The target is a DUF503 domain-containing protein from Thermotogota: MNIGVVNLRVRLFGVRSLKEKRGILRRLMNDLRKKYNISISEVGAHDSKNFFEIGIAMVNTDKAFIEKVFDAIIDYLELYPGMEVEEAEREVW

The starting antibody Fv, with heavy (HC) and light (LC) chains each numbered sequentially: VH: QVQLVQSGAEVKKPGASVKVSCKASGYTFTDYEIHWVRQAPGQGLEWVGWIKPKSGKTFYAQKFRGRVTMTRDTSISTAYMELSRLRSDDTAVYYCARALPLRHLLSIVLDPWGRGTLVTVSS VL: QAVLTQPPSVSGAPGQRVTISCTGSSSNIGADQYVHWYQQLPGTAPKLLIYENNERPSGVPDRFSGSKSGTSASLAITGLQAEDEADYYCQSVDTDLHAVVFGGGTQLTVL

The two are predicted to dock like this:
Amino acid sequence: MNIGVVNLRVRLFGVRSLKEKRGILRRLMNDLRKKYNISISEVGAHDSKNFFEIGIAMVNTDKAFIEKVFDAIIDYLELYPGMEVEEAEREVW
Amino acid sequence: QVQLVQSGAEVKKPGASVKVSCKASGYTFTDYEIHWVRQAPGQGLEWVGWIKPKSGKTFYAQKFRGRVTMTRDTSISTAYMELSRLRSDDTAVYYCARALPLRHLLSIVLDPWGRGTLVTVSS
Amino acid sequence: QAVLTQPPSVSGAPGQRVTISCTGSSSNIGADQYVHWYQQLPGTAPKLLIYENNERPSGVPDRFSGSKSGTSASLAITGLQAEDEADYYCQSVDTDLHAVVFGGGTQLTVL
Repeated sequence: MNIGVVNLRVRLFGVRSLKEKRGILRRLMNDLRKKYNISISEVGAHDSKNFFEIGIAMVNTDKAFIEKVFDAIIDYLELYPGMEVEEAEREVW
Repeated sequence: QVQLVQSGAEVKKPGASVKVSCKASGYTFTDYEIHWVRQAPGQGLEWVGWIKPKSGKTFYAQKFRGRVTMTRDTSISTAYMELSRLRSDDTAVYYCARALPLRHLLSIVLDPWGRGTLVTVSS
Repeated sequence: QAVLTQPPSVSGAPGQRVTISCTGSSSNIGADQYVHWYQQLPGTAPKLLIYENNERPSGVPDRFSGSKSGTSASLAITGLQAEDEADYYCQSVDTDLHAVVFGGGTQLTVL
């Protein structure tokens, strides 16, 4: 059994309110839960409209697959204008 | 006035490379993505990819991966697109366009566009 | 092949109303995706016409309007004028392709 975790700090541009940020984040987390077999939650920057911080956890029998999933999630976040992953801290063991 | 000024037309032979420039003015260059879109003669619009000028991060449409490189020089507010191993079906007008700031997660709005750079690939 | 489907051409007489359809799927014109429209006059670059389904940028007359329903979008032009003769493209983001996607374009002829 292998366990992967990643913490992401993501900068947002052009978000006009905290309510708008929370709506974006809720949609994002729901879409990622539907696409990947992961646990995902907001873990910091709760009161910022300019950032969000998410934690993601996954178990699998293949470490390389866990790394691939985390890479795919980061690529998904980087698709959109005004969203930039500033920090990504991951461990797989 | 927000402007994107592109380099002039190019004629290339198959197998060569071309590098198109896009100079931005009238806004903070590092705050907005630059997208590249091409249009073959008589055809529709085809997205090539984007660059985030602040970080230099890029994302390319799958069709162009391995042949396209996007770069920028923030000191002169200029984005570049280089396409290698050119073929005759790469003949097109290549546009740069600015993406507006994020308003909604699944919304990418391109405004303004450069006038385009004609790249002709012929033997 | 364009990811979004548009009719290749439409026509109308001056003063009439025309519509241009843009048909996609849930991966590109789903409930949370936005459709944008560009006008391309002959020999020129595309210009933003409608964004985020139904918003007009400054300088675009209110006779241009957009809508989205299900996995389709529509551009409507009322009071058709000779200068409206152009190519029109819809555009969205496809979450399966991780790409900006365009319709094939619609050539509008003013009769």

All structures and binding effects here are computed, so experiments might tell a different story.

The first variant, HC L100V, is more likely to bind, by the model. The starting design cannot be placed reliably on the target, so there are no earlier contacts to compare. The shorter valine in CDR-H3 only grazes target P81, too little to explain the gain. This variant becomes the parent, the running best on which further swaps are made.

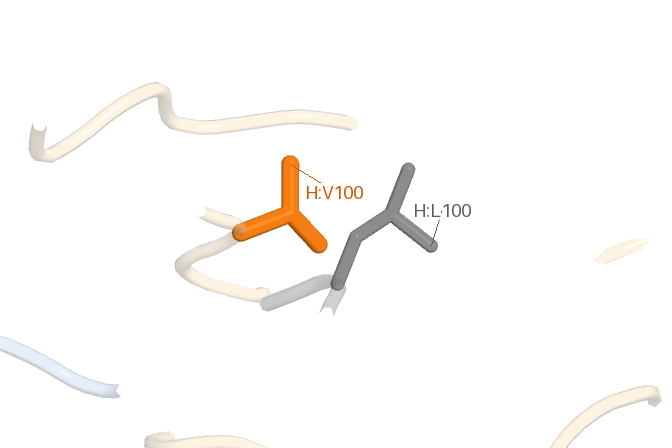
HC L100V, with the old side chain gray and the new one orange; target residues, blue in close-ups, are too distant to appear here. Each close-up shows one of several predicted models, with close polar atoms joined by dashes; a bond that most other predictions lack is treated as absent in the text.

HC E33T with HC K54Y is favored by the calculation. In CDR-H1, threonine loosens the contact that glutamate makes with target P81. In CDR-H2, lysine hardly reaches target F13, whereas tyrosine lies against target R11, F13 and E84. The broad ring plausibly outweighs losses elsewhere, including the salt bridge from HC K52 to target E78, though this variant cannot separate the swaps. Both pass into the parent.

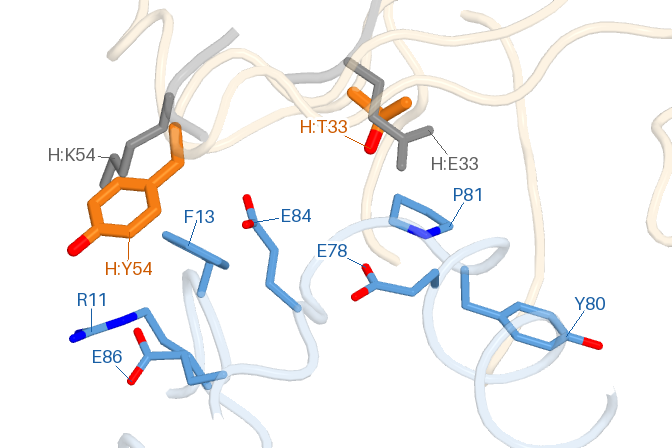
HC K54Y and E33T, with target R11, F13, E78, Y80, P81, E84 and E86.

HC Y54W with HC L106Q is predicted to bind much more weakly. Tryptophan hydrogen-bonds to target E84 but gives up tyrosine's packing against R11 and F13. In CDR-H3, glutamine keeps leucine's contact with target Y80 and adds hydrogen bonds to target D31 and Y76. New salt bridges also form, while HC K52 loses its bond to the target Y80 backbone. The added polar contacts apparently cannot repay the losses, and neither swap is kept.

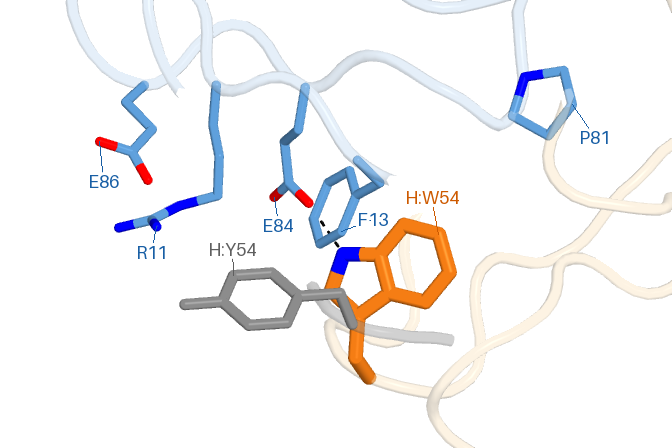
HC Y54W, with target R11, F13, P81, E84 and E86.

For HC D31G with LC D32S, the predicted effect is negative. Glycine in CDR-H1 removes a side chain that rests against target F13. Serine in CDR-L1 removes a negative charge near target D31, which ought to ease repulsion. Lost packing or a floppier HC loop may cost more than that relief, but neither swap is tested alone. The parent stands.

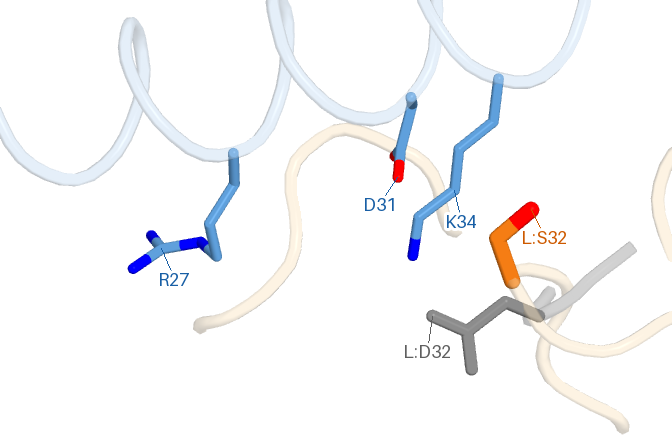
LC D32S, with target R27, D31 and K34.

HC W50K with HC V100M is strongly disfavored by the calculation. Tryptophan in CDR-H2 lies against target E78; lysine instead hydrogen-bonds to the backbone of target E78 and L79. Methionine, like valine, only brushes target P81. Putting a charge where a large ring was sheltered may be costly, because the charge must shed water, although an effect of methionine on CDR-H3 cannot be excluded. Both swaps are dropped.

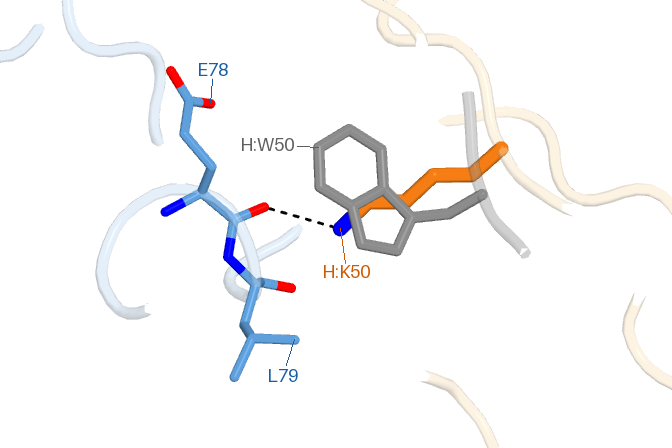
HC W50K, with target E78 and L79.

HC R103S is predicted to be harmless, with no real gain. Neither arginine nor serine at this CDR-H3 position keeps a lasting contact with the target, which probably explains why size and charge matter so little. The parent retains arginine.

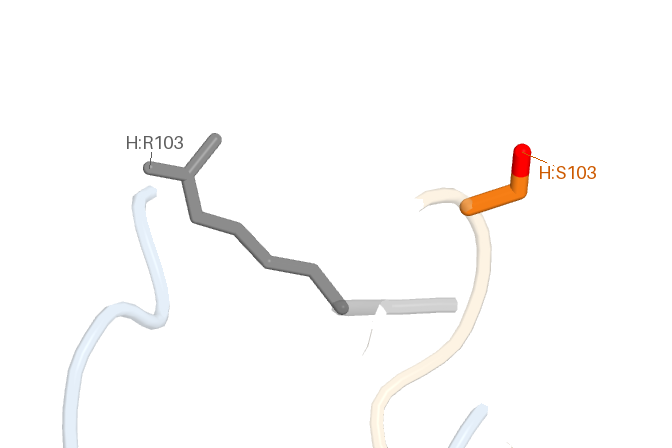
HC R103S, with the old binder overlaid on the new pose and no target residue near enough to draw.

HC S55K is less likely to bind, by the model. The CDR-H2 serine hydrogen-bonds to target E84. Lysine lies along E84 and reaches target E86 for a salt bridge, while HC K57 replaces HC K52 in packing against E84. Even on an acidic patch, a short, well-placed hydroxyl seems worth more than a flexible positive charge. Serine stays.

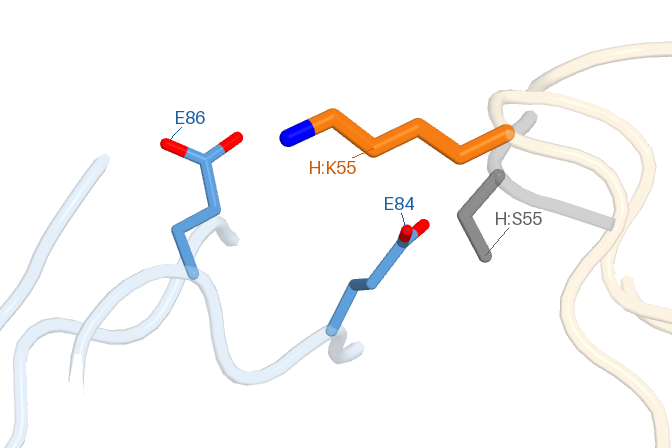
HC S55K, with target E84 and E86.

For LC T95I with LC D96S, the predicted effect is about neutral. In CDR-L3, isoleucine keeps threonine's packing against target K35 and adds target Y76, while serine forfeits aspartate's salt bridge to K35. Extra packing, here and in CDR-H3, may offset the lost charge pair. The parent is unchanged.

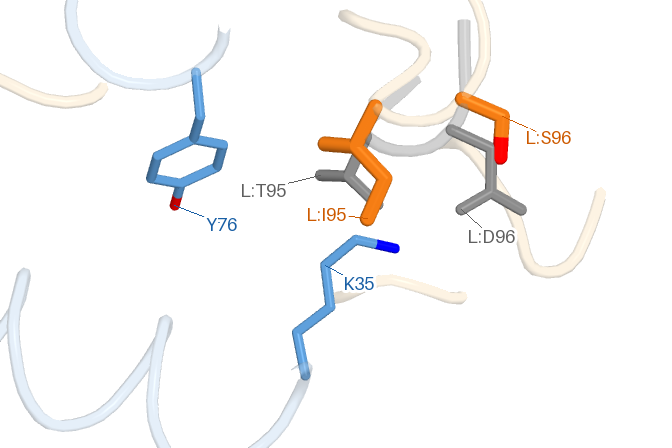
LC T95I and D96S, with target K35 and Y76.

HC L106P with HC I108V is predicted to bind more tightly. Where leucine meets target Y80, proline nestles against target R27 and L28 as well. Valine keeps isoleucine's contact with target L79 and trades P81 for Y80. These compact nonpolar residues may seat CDR-H3 better between the helix bearing R27 and the Y80 loop, and proline may also stiffen it. The credit belongs to the pair, and both enter the parent.

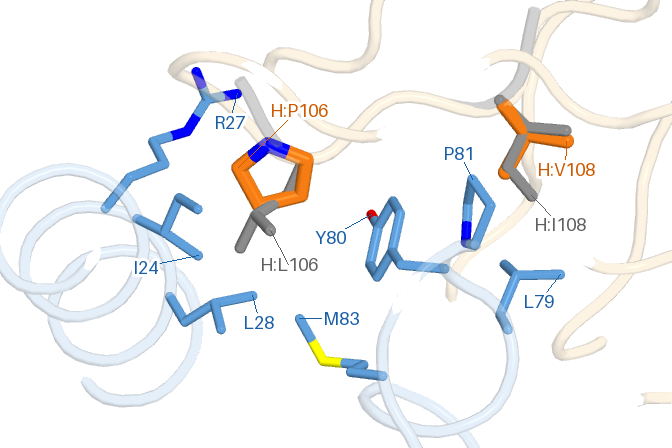
HC L106P and I108V, with target I24, R27, L28, L79, Y80, P81 and M83.

HC Y54K, a return to the starting residue, is predicted to be harmful. Lysine still leans on target F13 but loses tyrosine's contacts with target R11 and E84, and HC K57 no longer packs against target E78. This single swap isolates the value of tyrosine, whose flat ring probably covers the mixed aromatic and charged patch better than a thin chain can. Tyrosine stays.

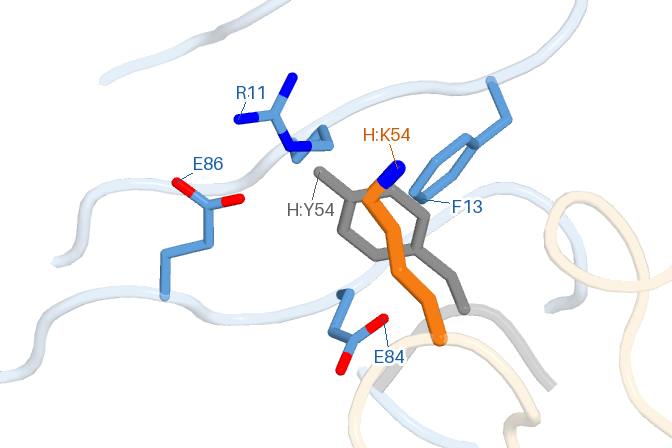
HC Y54K, with target R11, F13, E84 and E86.

The calculation disfavors HC Y54V with HC S55K. Valine gives up the ring's packing and merely skims target E84. Lysine loses serine's hydrogen bond and makes only glancing contact with target E84 and E86. HC K52 regains a salt bridge to target E78, apparently too little compensation. The result agrees with the single swaps at these positions, and the parent stands.

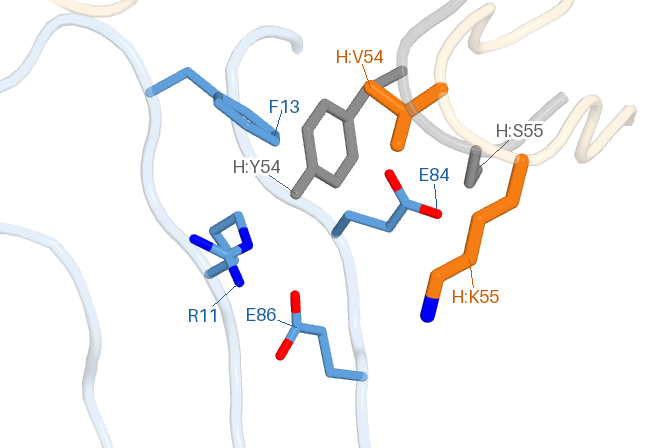
HC Y54V and S55K, with target R11, F13, E84 and E86.

HC D31T is about as likely to bind as the parent, by the model. Threonine rests against target F13 just as aspartate does, and new contacts elsewhere, such as HC Y32 with target P81, bring no net benefit. Together with the glycine variant, this suggests that a side chain here matters more than its charge. The swap is not carried forward.

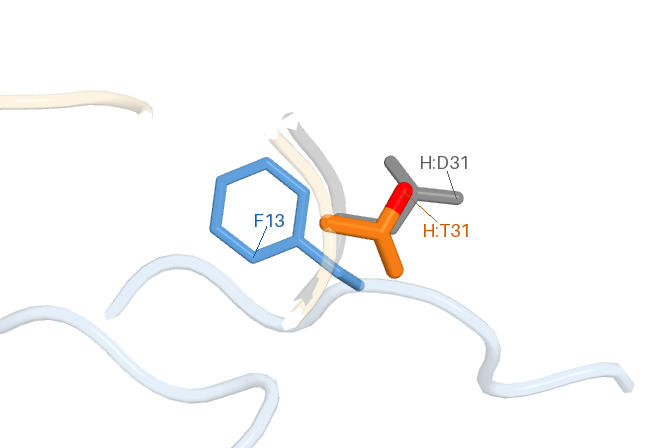
HC D31T, with target F13.

HC Y54R with HC P106G is predicted to bind more weakly. Arginine keeps contact with target F13 and forms salt bridges to target E84 and E86, but brings its positive charge close to target R11. Glycine abandons proline's packing against target R27 and L28 and scarcely reaches Y80. HC L105 takes up some of that surface, while HC V108 loses target L79. Repulsion, lost packing and a looser loop could each contribute. Neither swap is kept.

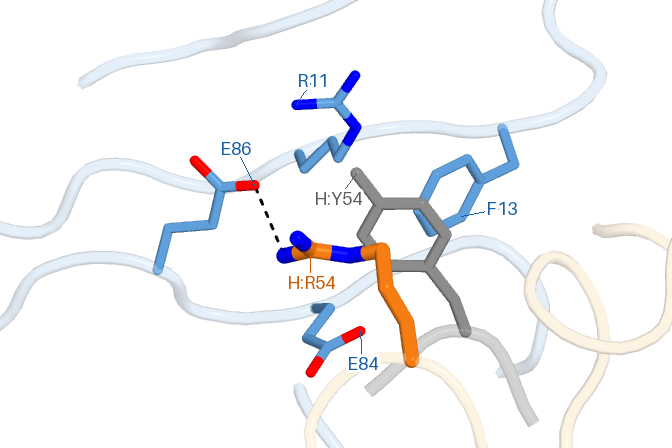
HC Y54R, with target R11, F13, E84 and E86.

HC L102Y with LC D32Q is neither favored nor disfavored by the calculation. The CDR-H3 leucine sits against target I24 and P81, whereas tyrosine finds no stable partner. Glutamine preserves the backbone hydrogen bond with target R27 and adds contact with target K34, shedding both aspartate's salt bridge to R27 and its repulsion from target D31. Gains and losses may cancel, and the parent is retained.

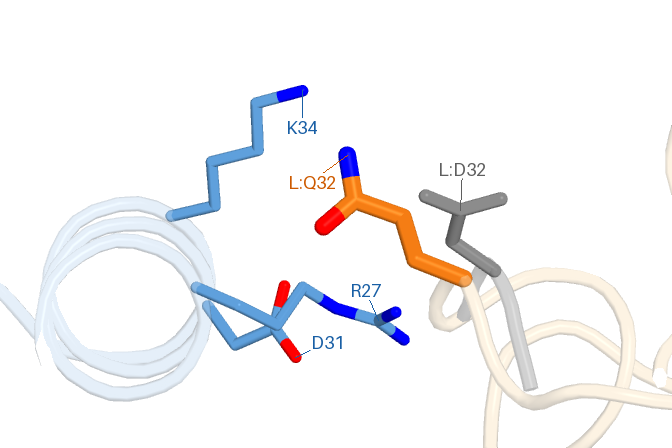
LC D32Q, with target R27, D31 and K34.

HC W50Y leaves predicted binding about the same. Tryptophan covers target E78 and L79; tyrosine keeps the L79 contact and hydrogen-bonds to the E78 backbone. The earlier lysine also bonds to that backbone, so the ring may be what matters, though that variant carries a second swap. Tryptophan stays.

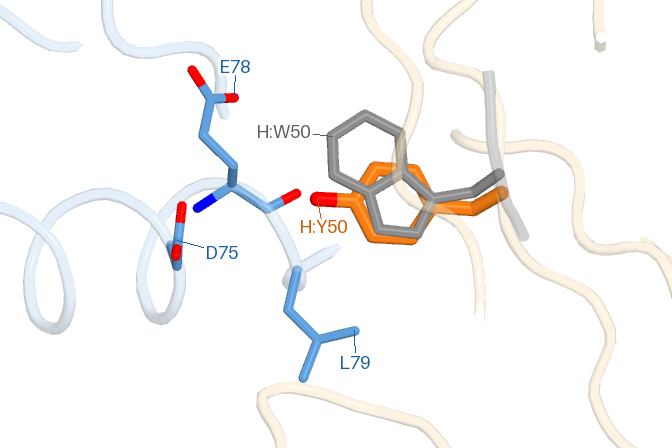
HC W50Y, with target D75, E78 and L79.

The best design overall carries HC E33T, K54Y, L100V, L106P and I108V with an unchanged LC. By the model, it is far more likely to bind than the start, and its interface is predicted with confidence.

Its sequence: VH: QVQLVQSGAEVKKPGASVKVSCKASGYTFTDYTIHWVRQAPGQGLEWVGWIKPYSGKTFYAQKFRGRVTMTRDTSISTAYMELSRLRSDDTAVYYCARAVPLRHLPSVVLDPWGRGTLVTVSS VL: QAVLTQPPSVSGAPGQRVTISCTGSSSNIGADQYVHWYQQLPGTAPKLLIYENNERPSGVPDRFSGSKSGTSASLAITGLQAEDEADYYCQSVDTDLHAVVFGGGTQLTVL

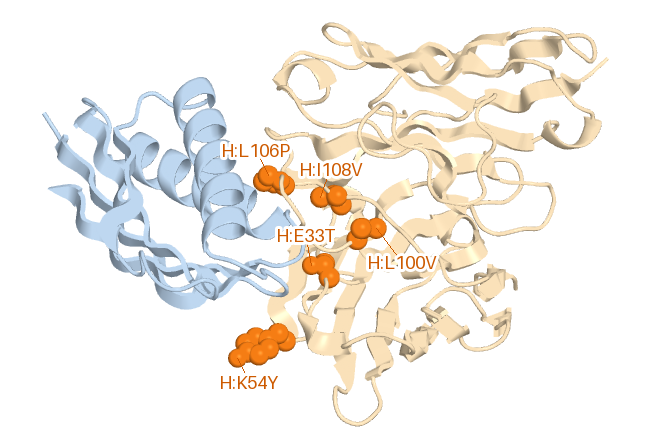
The whole final complex, with the target pale blue, the binder pale orange and side chains that differ from the start as orange spheres.

Against this target, the predictions favor an interface carried mainly by CDR-H2 and CDR-H3. In CDR-H2, they favor tyrosine at HC 54 across target R11, F13 and E84, serine at HC 55 bonding to E84, and an aromatic ring at HC 50 beside target E78 and L79. HC K52 and K57, never varied, supply modelled hydrogen bonds to the target backbone, and K57 pairs with target E78. In CDR-H3, the preference is for compact nonpolar residues, proline at HC 106 together with valine at HC 108, against target R27, L28, L79 and Y80.

The LC adds salt bridges to target R27 and K35, though variants lacking either can hold level. HC 103 tolerates serine, and HC 31 accepts threonine, which still reaches target F13. The calculations argue against lysine at HC 54 or 55 and, less directly because the swaps are paired, against tryptophan, valine or arginine at HC 54, lysine at HC 50, glycine at HC 31, and glycine or glutamine at HC 106. Overall, they favor preserving close packing over trading it for extra salt bridges or hydrogen bonds.